# Side-chain edits in a minibinder directed at TrmO

A protein surface that mixes opposite charges, nonpolar side chains and exposed backbone poses a difficult chemical problem: a binder must cover it while replacing the hydrogen bonds that its polar groups would otherwise make with water. Such a site, formed largely by loops, was examined on tRNA (N6-threonylcarbamoyladenosine(37)-N6)-methyltransferase TrmO from unclassified Candidatus Bathyarchaeota.

Target sequence: MRGEVCFIGKVTRVEEDLSTIEVLPEYRDGLYRLSEHKHIVVLYWFHLRDDKKHRGTLQVVPRRHGETELRGVFASHSPSRPNPIGLTEVELLSVEGCTLTVRGLDALVDSPIVDIKPVSKGEDR

Starting 81-residue binder: MITFEEIEEIAKKQMPKNISKEEKDLFMKIAKAVMKEGVDLYDLLLTLKEKGFKPSKAFRMFFRRIYRQFGNGEYVDIFDQ

Predicted complex (target, then binder):
């Protein structure tokens, strides 16, 4: 069973803990009122792990000094996994047209953006 | 496994501009020497710490982005434990 993922943008610049995301113009309307949220979740693609070897990886040893325990990739944050999706909660600093500035994103420049979701305020409200 | 040449290429585009030349040069020197031995990125971090490298916040973010793409697990910031 397979679905399709459409990249909605990419990381175009990083500077220290800040990143710029450019959303494709065709998805601009999806950004309406996103700026009402101080924090968002960014789902991005590990485009340099998008090959058969890394997508076929189901178990990893998380690297810490001396660690030897295997874990399933779903019980880890390994970028090697069936769908090489990164997930990071970030601070949303601004939305100007299709350009987002965020703090705390750990994606490289040129990383495709899969999706953006607001952070639930249920814990705080 | 990422190579030193791949790190060098990423650094051309993404190394923060407020990292001192001394910090950048020391990192690149150690990484070049160590990665010829086939060590992974976590072992590179341990070696940098052992050799007295004291990374700025900007450098930690640069390395975290590399580690997130090419590491095998969670990034653990071993410099401010």
């Amino acid at each position: 069973m397979r679905g399709e993922v459409c990249f909605i943008g990419k990381v175009t610049r990083v500077e220290e803990d800040l990143s710029t995301i450019e959303v494709l113009p065709e998805y601009r309307d999806g950004l309406y009122r996103l700026s009402e949220h101080k924090h968002i979740v960014v789902l991005y693609w590990f485009h340099l792990r998008d090959d058969k070897k890394h997508r076929g990886t189901l178990q990893v040893v998380p690297r810490r000094h001396g660690e030897t325990e295997l874990r399933g990739v779903f019980a880890s944050h390994s970028p090697s996994r069936p769908n090489p999706i990164g997930l990071t909660e970030v601070e949303l600093l601004s939305v100007e047209g299709c350009t987002l500035t965020v703090r705390g994103l750990d994606a490289l420049v040129d990383s495709p953006i899969v999706d953006i979701k607001p952070v639930s305020k249920g814990e705080d409200r | 496994m990422i190579t030193f040449e791949e790190i060098e290429e990423i650094a051309k585009k993404q190394m923060p501009k407020n990292i001192s030349k001394e910090e950048k040069d020391l990192f690149m020197k150690i990484a070049k020497a160590v990665m010829k031995e086939g060590v992974d990125l976590y072992d590179l971090l341990l070696t940098l710490k052992e050799k007295g490298f004291k990374p700025s916040k900007a450098f930690r973010m640069f390395f975290r982005r590399i580690y997130r793409q090419f590491g095998n697990g969670e990034y653990v910031d071993i410099f401010d434990q």

Each design was made from, and compared with, the best design so far, termed the template. All structures and outcomes came from computation, not from experiment.

## Design 1

Editing arginine 64 to lysine and arginine 68 to asparagine, both in helix 4, was predicted to impair binding. Both positions lost their salt bridges to target Asp106. Binder Asn68 hydrogen-bonded to target Tyr44 and the Asp106 backbone, but no longer to the His77 backbone. The new bonds apparently did not make up for these losses, and the starting design remained the template.

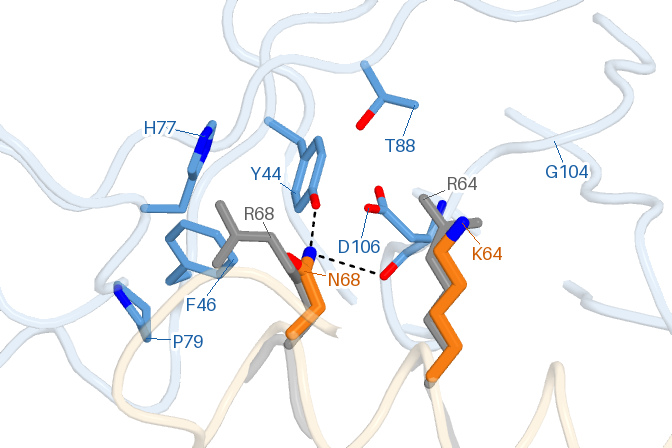
Arginine 68 to asparagine and arginine 64 to lysine (old side chains gray, new orange), with target residues including Tyr44, His77 and Asp106 in blue. Here and below, any dashes link polar atoms that lie close in one sampled model; some don't hold up in repeat predictions, and the text doesn't count them.

## Design 2

With lysine 13 to arginine in helix 1, predicted binding was essentially unchanged. Neither side chain engaged the target persistently, and the charge was conserved. The edit was not kept.

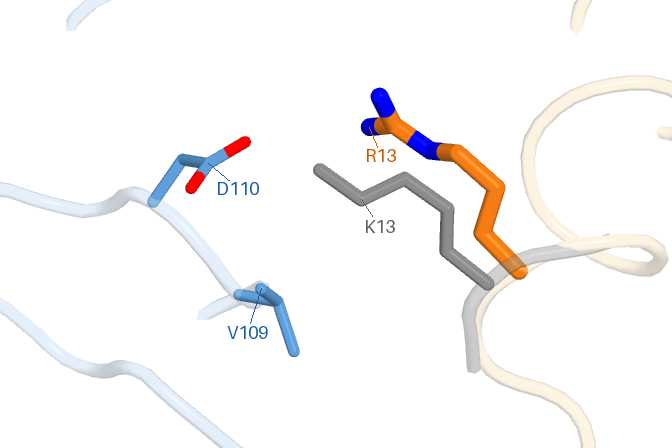
Lysine 13 to arginine, with target Val109 and Asp110.

## Design 3

Isoleucine 10 to valine (helix 1) and aspartate 43 to glutamate (helix 3) were together computed to be about neutral. Binder Val10 rested more firmly against target Leu108, while binder Glu43 preserved the salt bridge to target Arg63. Both edits conserved the local chemistry, and neither was retained.

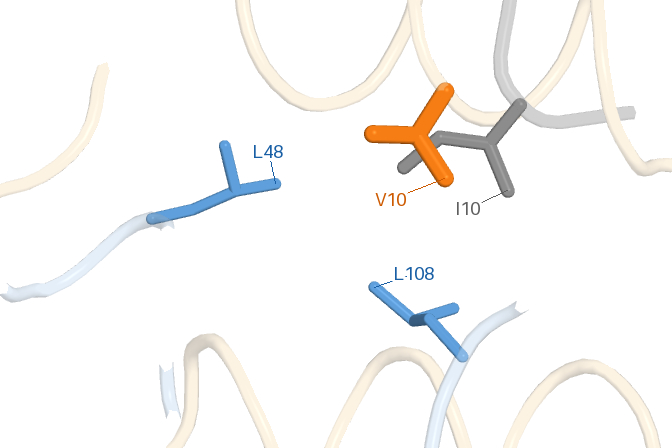
Isoleucine 10 to valine, with target Leu48 and Leu108.

## Design 4

After tyrosine 42 to tryptophan (helix 3) and arginine 68 to leucine, predicted affinity decreased sharply. The binder's ring at position 42 shifted from target Arg63 to target Arg64 and His65. Binder Leu68 still met target Asp106 but could neither pair with its charge nor bond to the target His77 backbone, a likely contributor to the decrease. Both edits were discarded.

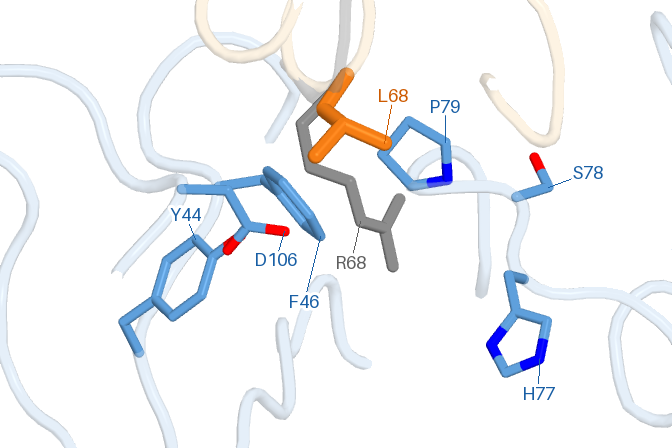
Arginine 68 to leucine, with target Phe46, His77 and Asp106.

## Design 5

Methionine 61 to tryptophan (helix 4) and asparagine 72 to aspartate (the following loop) were predicted to improve binding. Binder Trp61 kept the contacts with target Glu16 and Asp17 and extended to Gly104. Binder Asp72 formed a salt bridge with target Arg63, which the asparagine had only grazed. Broader coverage, charge pairing or both may have helped. This design became the template.

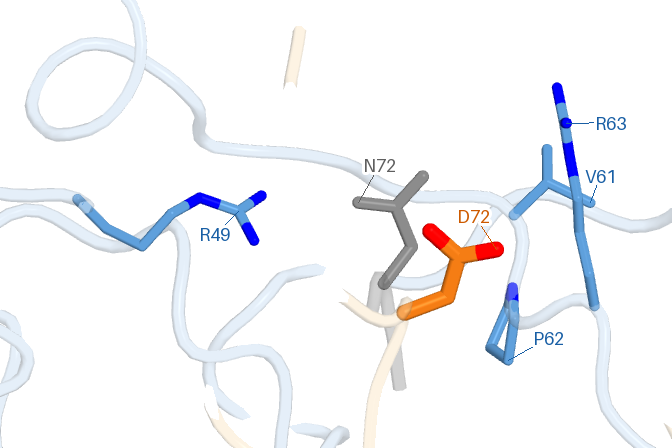
Asparagine 72 to aspartate, with target Arg49, Pro62 and Arg63.

## Design 6

Arginine 65 to tyrosine, in helix 4, was computed to be strongly unfavorable. The arginine had hydrogen-bonded to target Ser19 and to the target backbone at Glu16, Leu105 and Ala107. Tyrosine preserved much of the packing but only the Glu16 bond, suggesting that a lone hydroxyl could not replace the branched donors of a guanidinium group. The template stood.

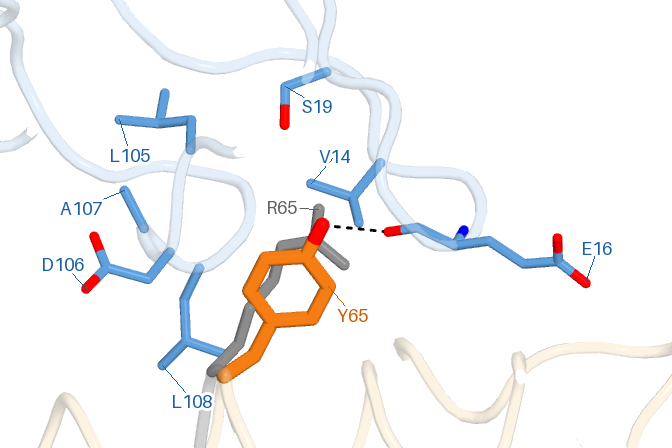
Arginine 65 to tyrosine, with target Glu16, Ser19, Leu105 and Ala107.

## Design 7

When tyrosine 42 to phenylalanine was combined with the reversion of tryptophan 61 to methionine, predicted binding was reduced. The binder's ring at position 42 moved from target His65 to target Arg63 and Arg64. Binder Met61 did not reach target Gly104, and binder Arg65 lost its bond to target Ser19. This was consistent with a benefit from tryptophan, though it did not isolate one. Neither edit was kept.

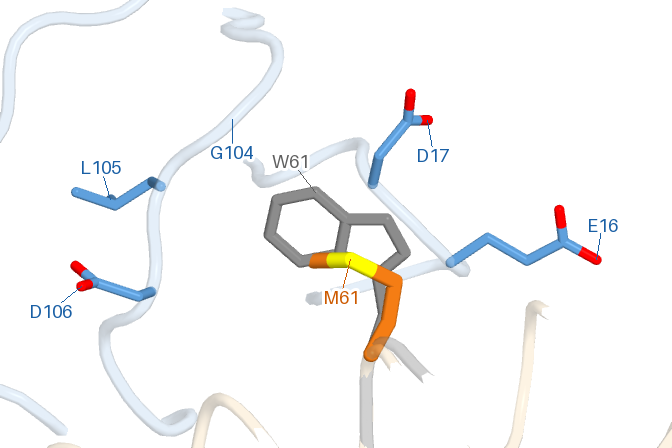
Tryptophan 61 to methionine, with target Glu16, Asp17 and Gly104.

## Design 8

Leucine 46 to glutamine (helix 3) and isoleucine 66 to leucine (helix 4) left predicted affinity about level. Binder position 46 had no lasting target contact in either form, and binder Leu66 drew back slightly from target Leu108. The template was retained.

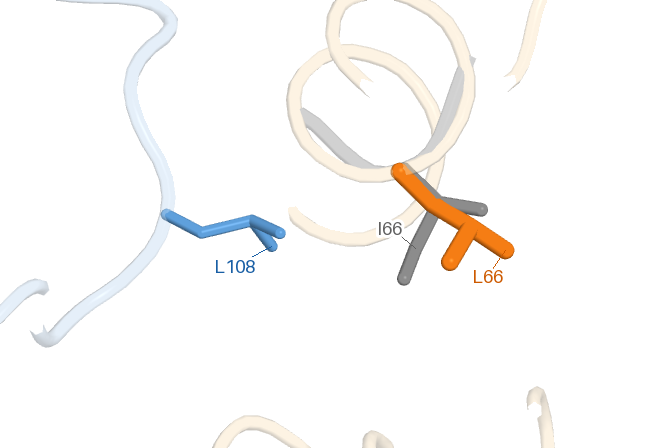
Isoleucine 66 to leucine, with target Leu108.

## Design 9

With glycine 73 to aspartate, in the loop after helix 4, predicted affinity increased. Whereas glycine had merely skirted the target, binder Asp73 lay against target Pro62, formed a salt bridge with target Arg64 and hydrogen-bonded to the target His77 backbone. A short acidic side chain appeared to suit this basic region. This design became the template.

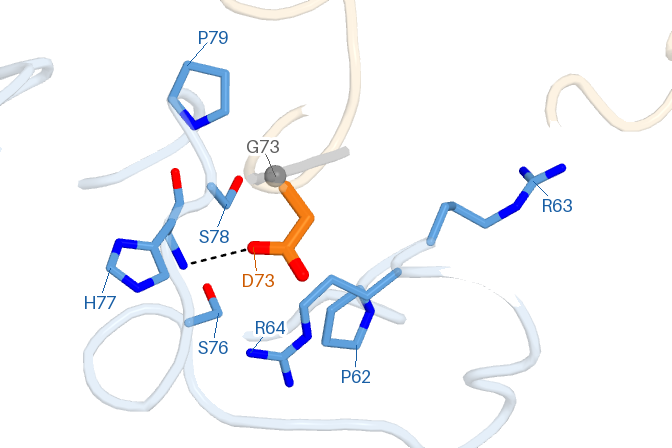
Glycine 73 to aspartate, with target Pro62, Arg64 and His77.

## Design 10

Isoleucine 66 to leucine, with glutamate 74 to proline in the loop after helix 4, was computed to be unfavorable. Binder Leu66 settled against target Leu108, but binder Pro74 lacked the glutamate's contact with target Arg64, and binder Asp73 lost its bond to the target His77 backbone. Proline removed a charge and may have constrained the loop. Both edits were dropped.

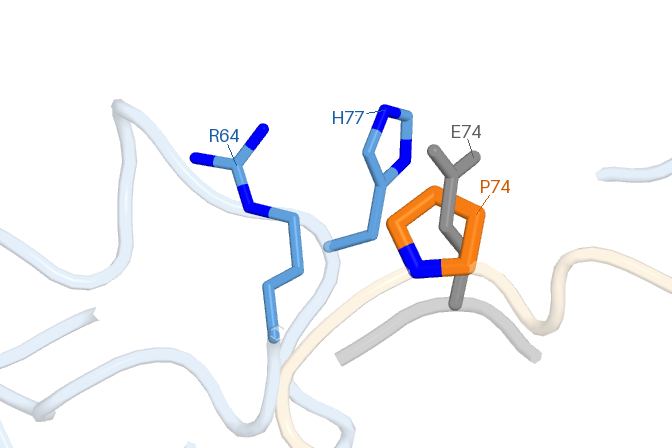
Glutamate 74 to proline, with target Arg64 and His77.

## Design 11

Isoleucine 66 to leucine alone was predicted to impair binding and was not kept. Despite closer contact with target Leu108, binder Gln69 and Asp73 lost hydrogen bonds to the target backbone, and binder Asp40 lost its salt bridge to target Arg63. The altered branching may have displaced these polar groups, a shift perhaps less costly in design 8, which lacked Asp73.

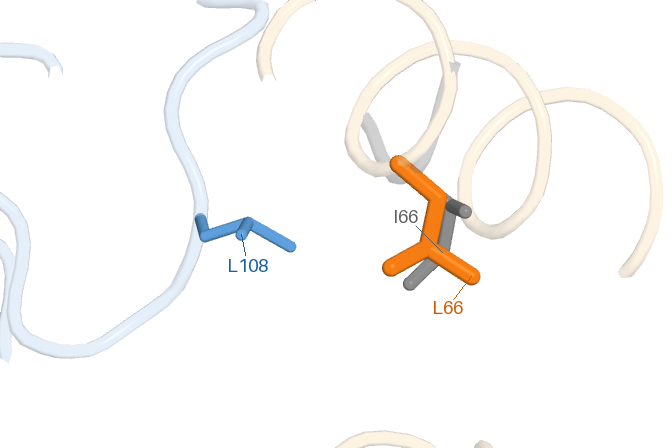
Isoleucine 66 to leucine, beside target Leu108.

## Design 12

Following lysine 32 to serine (helix 2) and glutamate 74 to proline, predicted binding was reduced. Binder position 32 had no stable target contact before or after, whereas position 74 again lost touch with target Arg64. Proline was therefore the likelier cause, although it was not tested alone. The template stood.

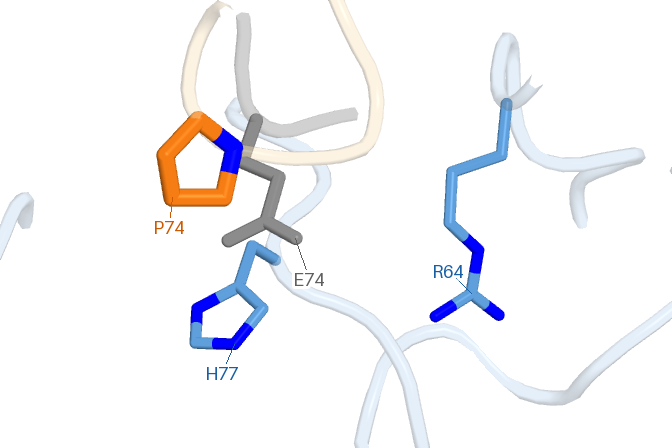
Glutamate 74 to proline, beside target Arg64 and His77.

## Design 13

Pairing lysine 13 to arginine with isoleucine 66 to leucine decreased predicted affinity. Binder Arg13 found no steady partner on the target, and binder Leu66 only brushed target Leu108. As in designs 10 and 11, binder Asp73 lost its bond to the target His77 backbone, pointing to an indirect effect of leucine. Neither edit was retained.

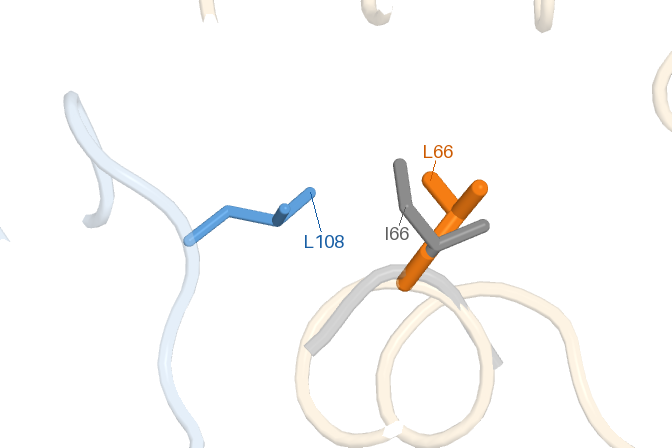
Isoleucine 66 to leucine, shown with target Leu108.

## Design 14

Tyrosine 42 to glutamine and arginine 68 to methionine were jointly computed to be unfavorable. Binder position 42 let go of target Arg63. Binder Met68 stayed against target Asp106 but lacked the salt bridge, as well as the contacts with target Phe46 and His77. Either edit could have contributed, and both were discarded.

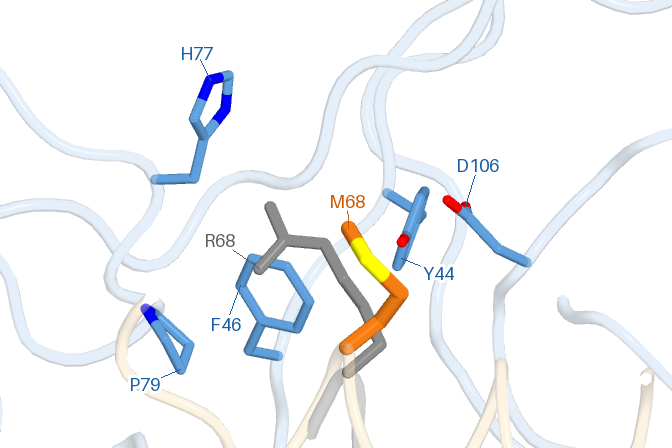
Arginine 68 to methionine, with target Phe46, His77 and Asp106.

## Design 15

With arginine 65 to tyrosine and aspartate 72 to leucine, predicted binding was greatly reduced. Binder Tyr65 again kept the packing while forfeiting most of the hydrogen bonds. Binder position 72 made only glancing contacts in both this design and its template, so tyrosine probably dominated, in keeping with design 6. The edits were not kept.

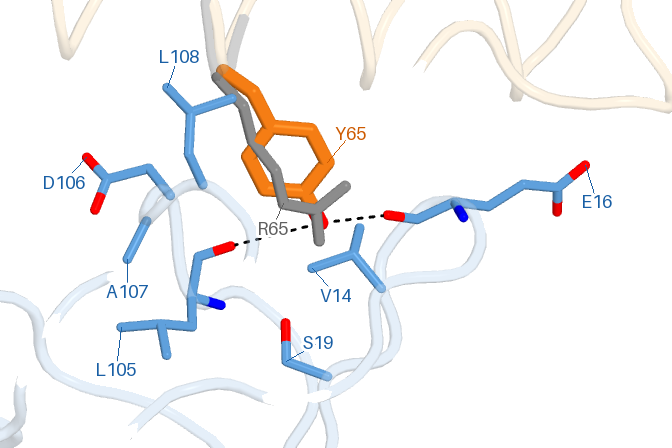
Arginine 65 to tyrosine, with target Val14, Glu16, Ser19 and Leu105 to Leu108.

## Design 16

Arginine 68 to phenylalanine and phenylalanine 70 to tryptophan, both in helix 4, were predicted to impair binding severely. Binder Phe68 still adjoined target Phe46 and Asp106, but without the salt bridge or the bond to the His77 backbone. Binder Trp70 lost the contact with target Leu48, and the backbone hydrogen bond to target Arg49 came from binder position 68 instead of 70. Lost charge and added bulk may both have mattered. The template was retained.

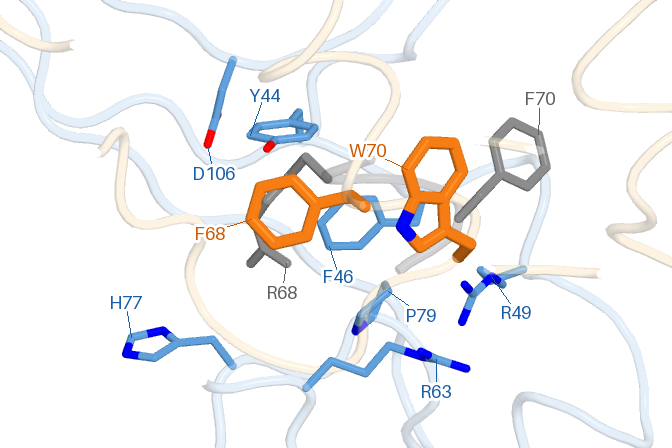
Arginine 68 to phenylalanine and phenylalanine 70 to tryptophan, with target Phe46, Arg49, His77 and Asp106.

## Final design and site preferences

Design 9 was the best overall, with a confidently modelled interface and higher predicted affinity than the start. It carried methionine 61 to tryptophan, asparagine 72 to aspartate and glycine 73 to aspartate.

Final sequence: MITFEEIEEIAKKQMPKNISKEEKDLFMKIAKAVMKEGVDLYDLLLTLKEKGFKPSKAFRWFFRRIYRQFGDDEYVDIFDQ

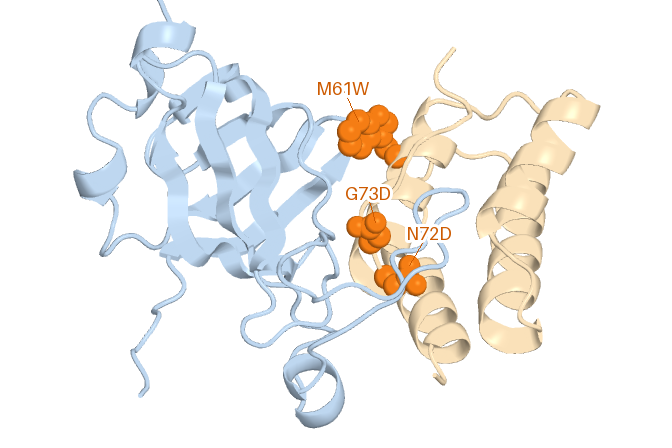
The final complex, with the target pale blue, the binder pale orange and the side chains that differ from the start as orange spheres.

The predictions favored an interface built on helix 4, with binder Arg65 bonding to the target backbone and Ser19, and binder Arg68 pairing with target Asp106. Beside them, binder Gln69 and Phe70 covered the nonpolar patch around target Leu48. In the following loop, the predictions favored acidic side chains facing target Arg63 and Arg64, most clearly binder Asp73 and probably Glu74. Binder Trp61 and Asp72 were favorable as a pair, although Asp72 made little contact in the final model.

The predictions disfavored tyrosine at binder position 65 and, once Asp73 was present, leucine at 66. Every design with an uncharged residue at 68 or proline at 74 also fared worse, though each carried a second edit. Overall, they favored preserving charge pairs and hydrogen bonds to the target backbone over exchanging them for hydrophobic bulk.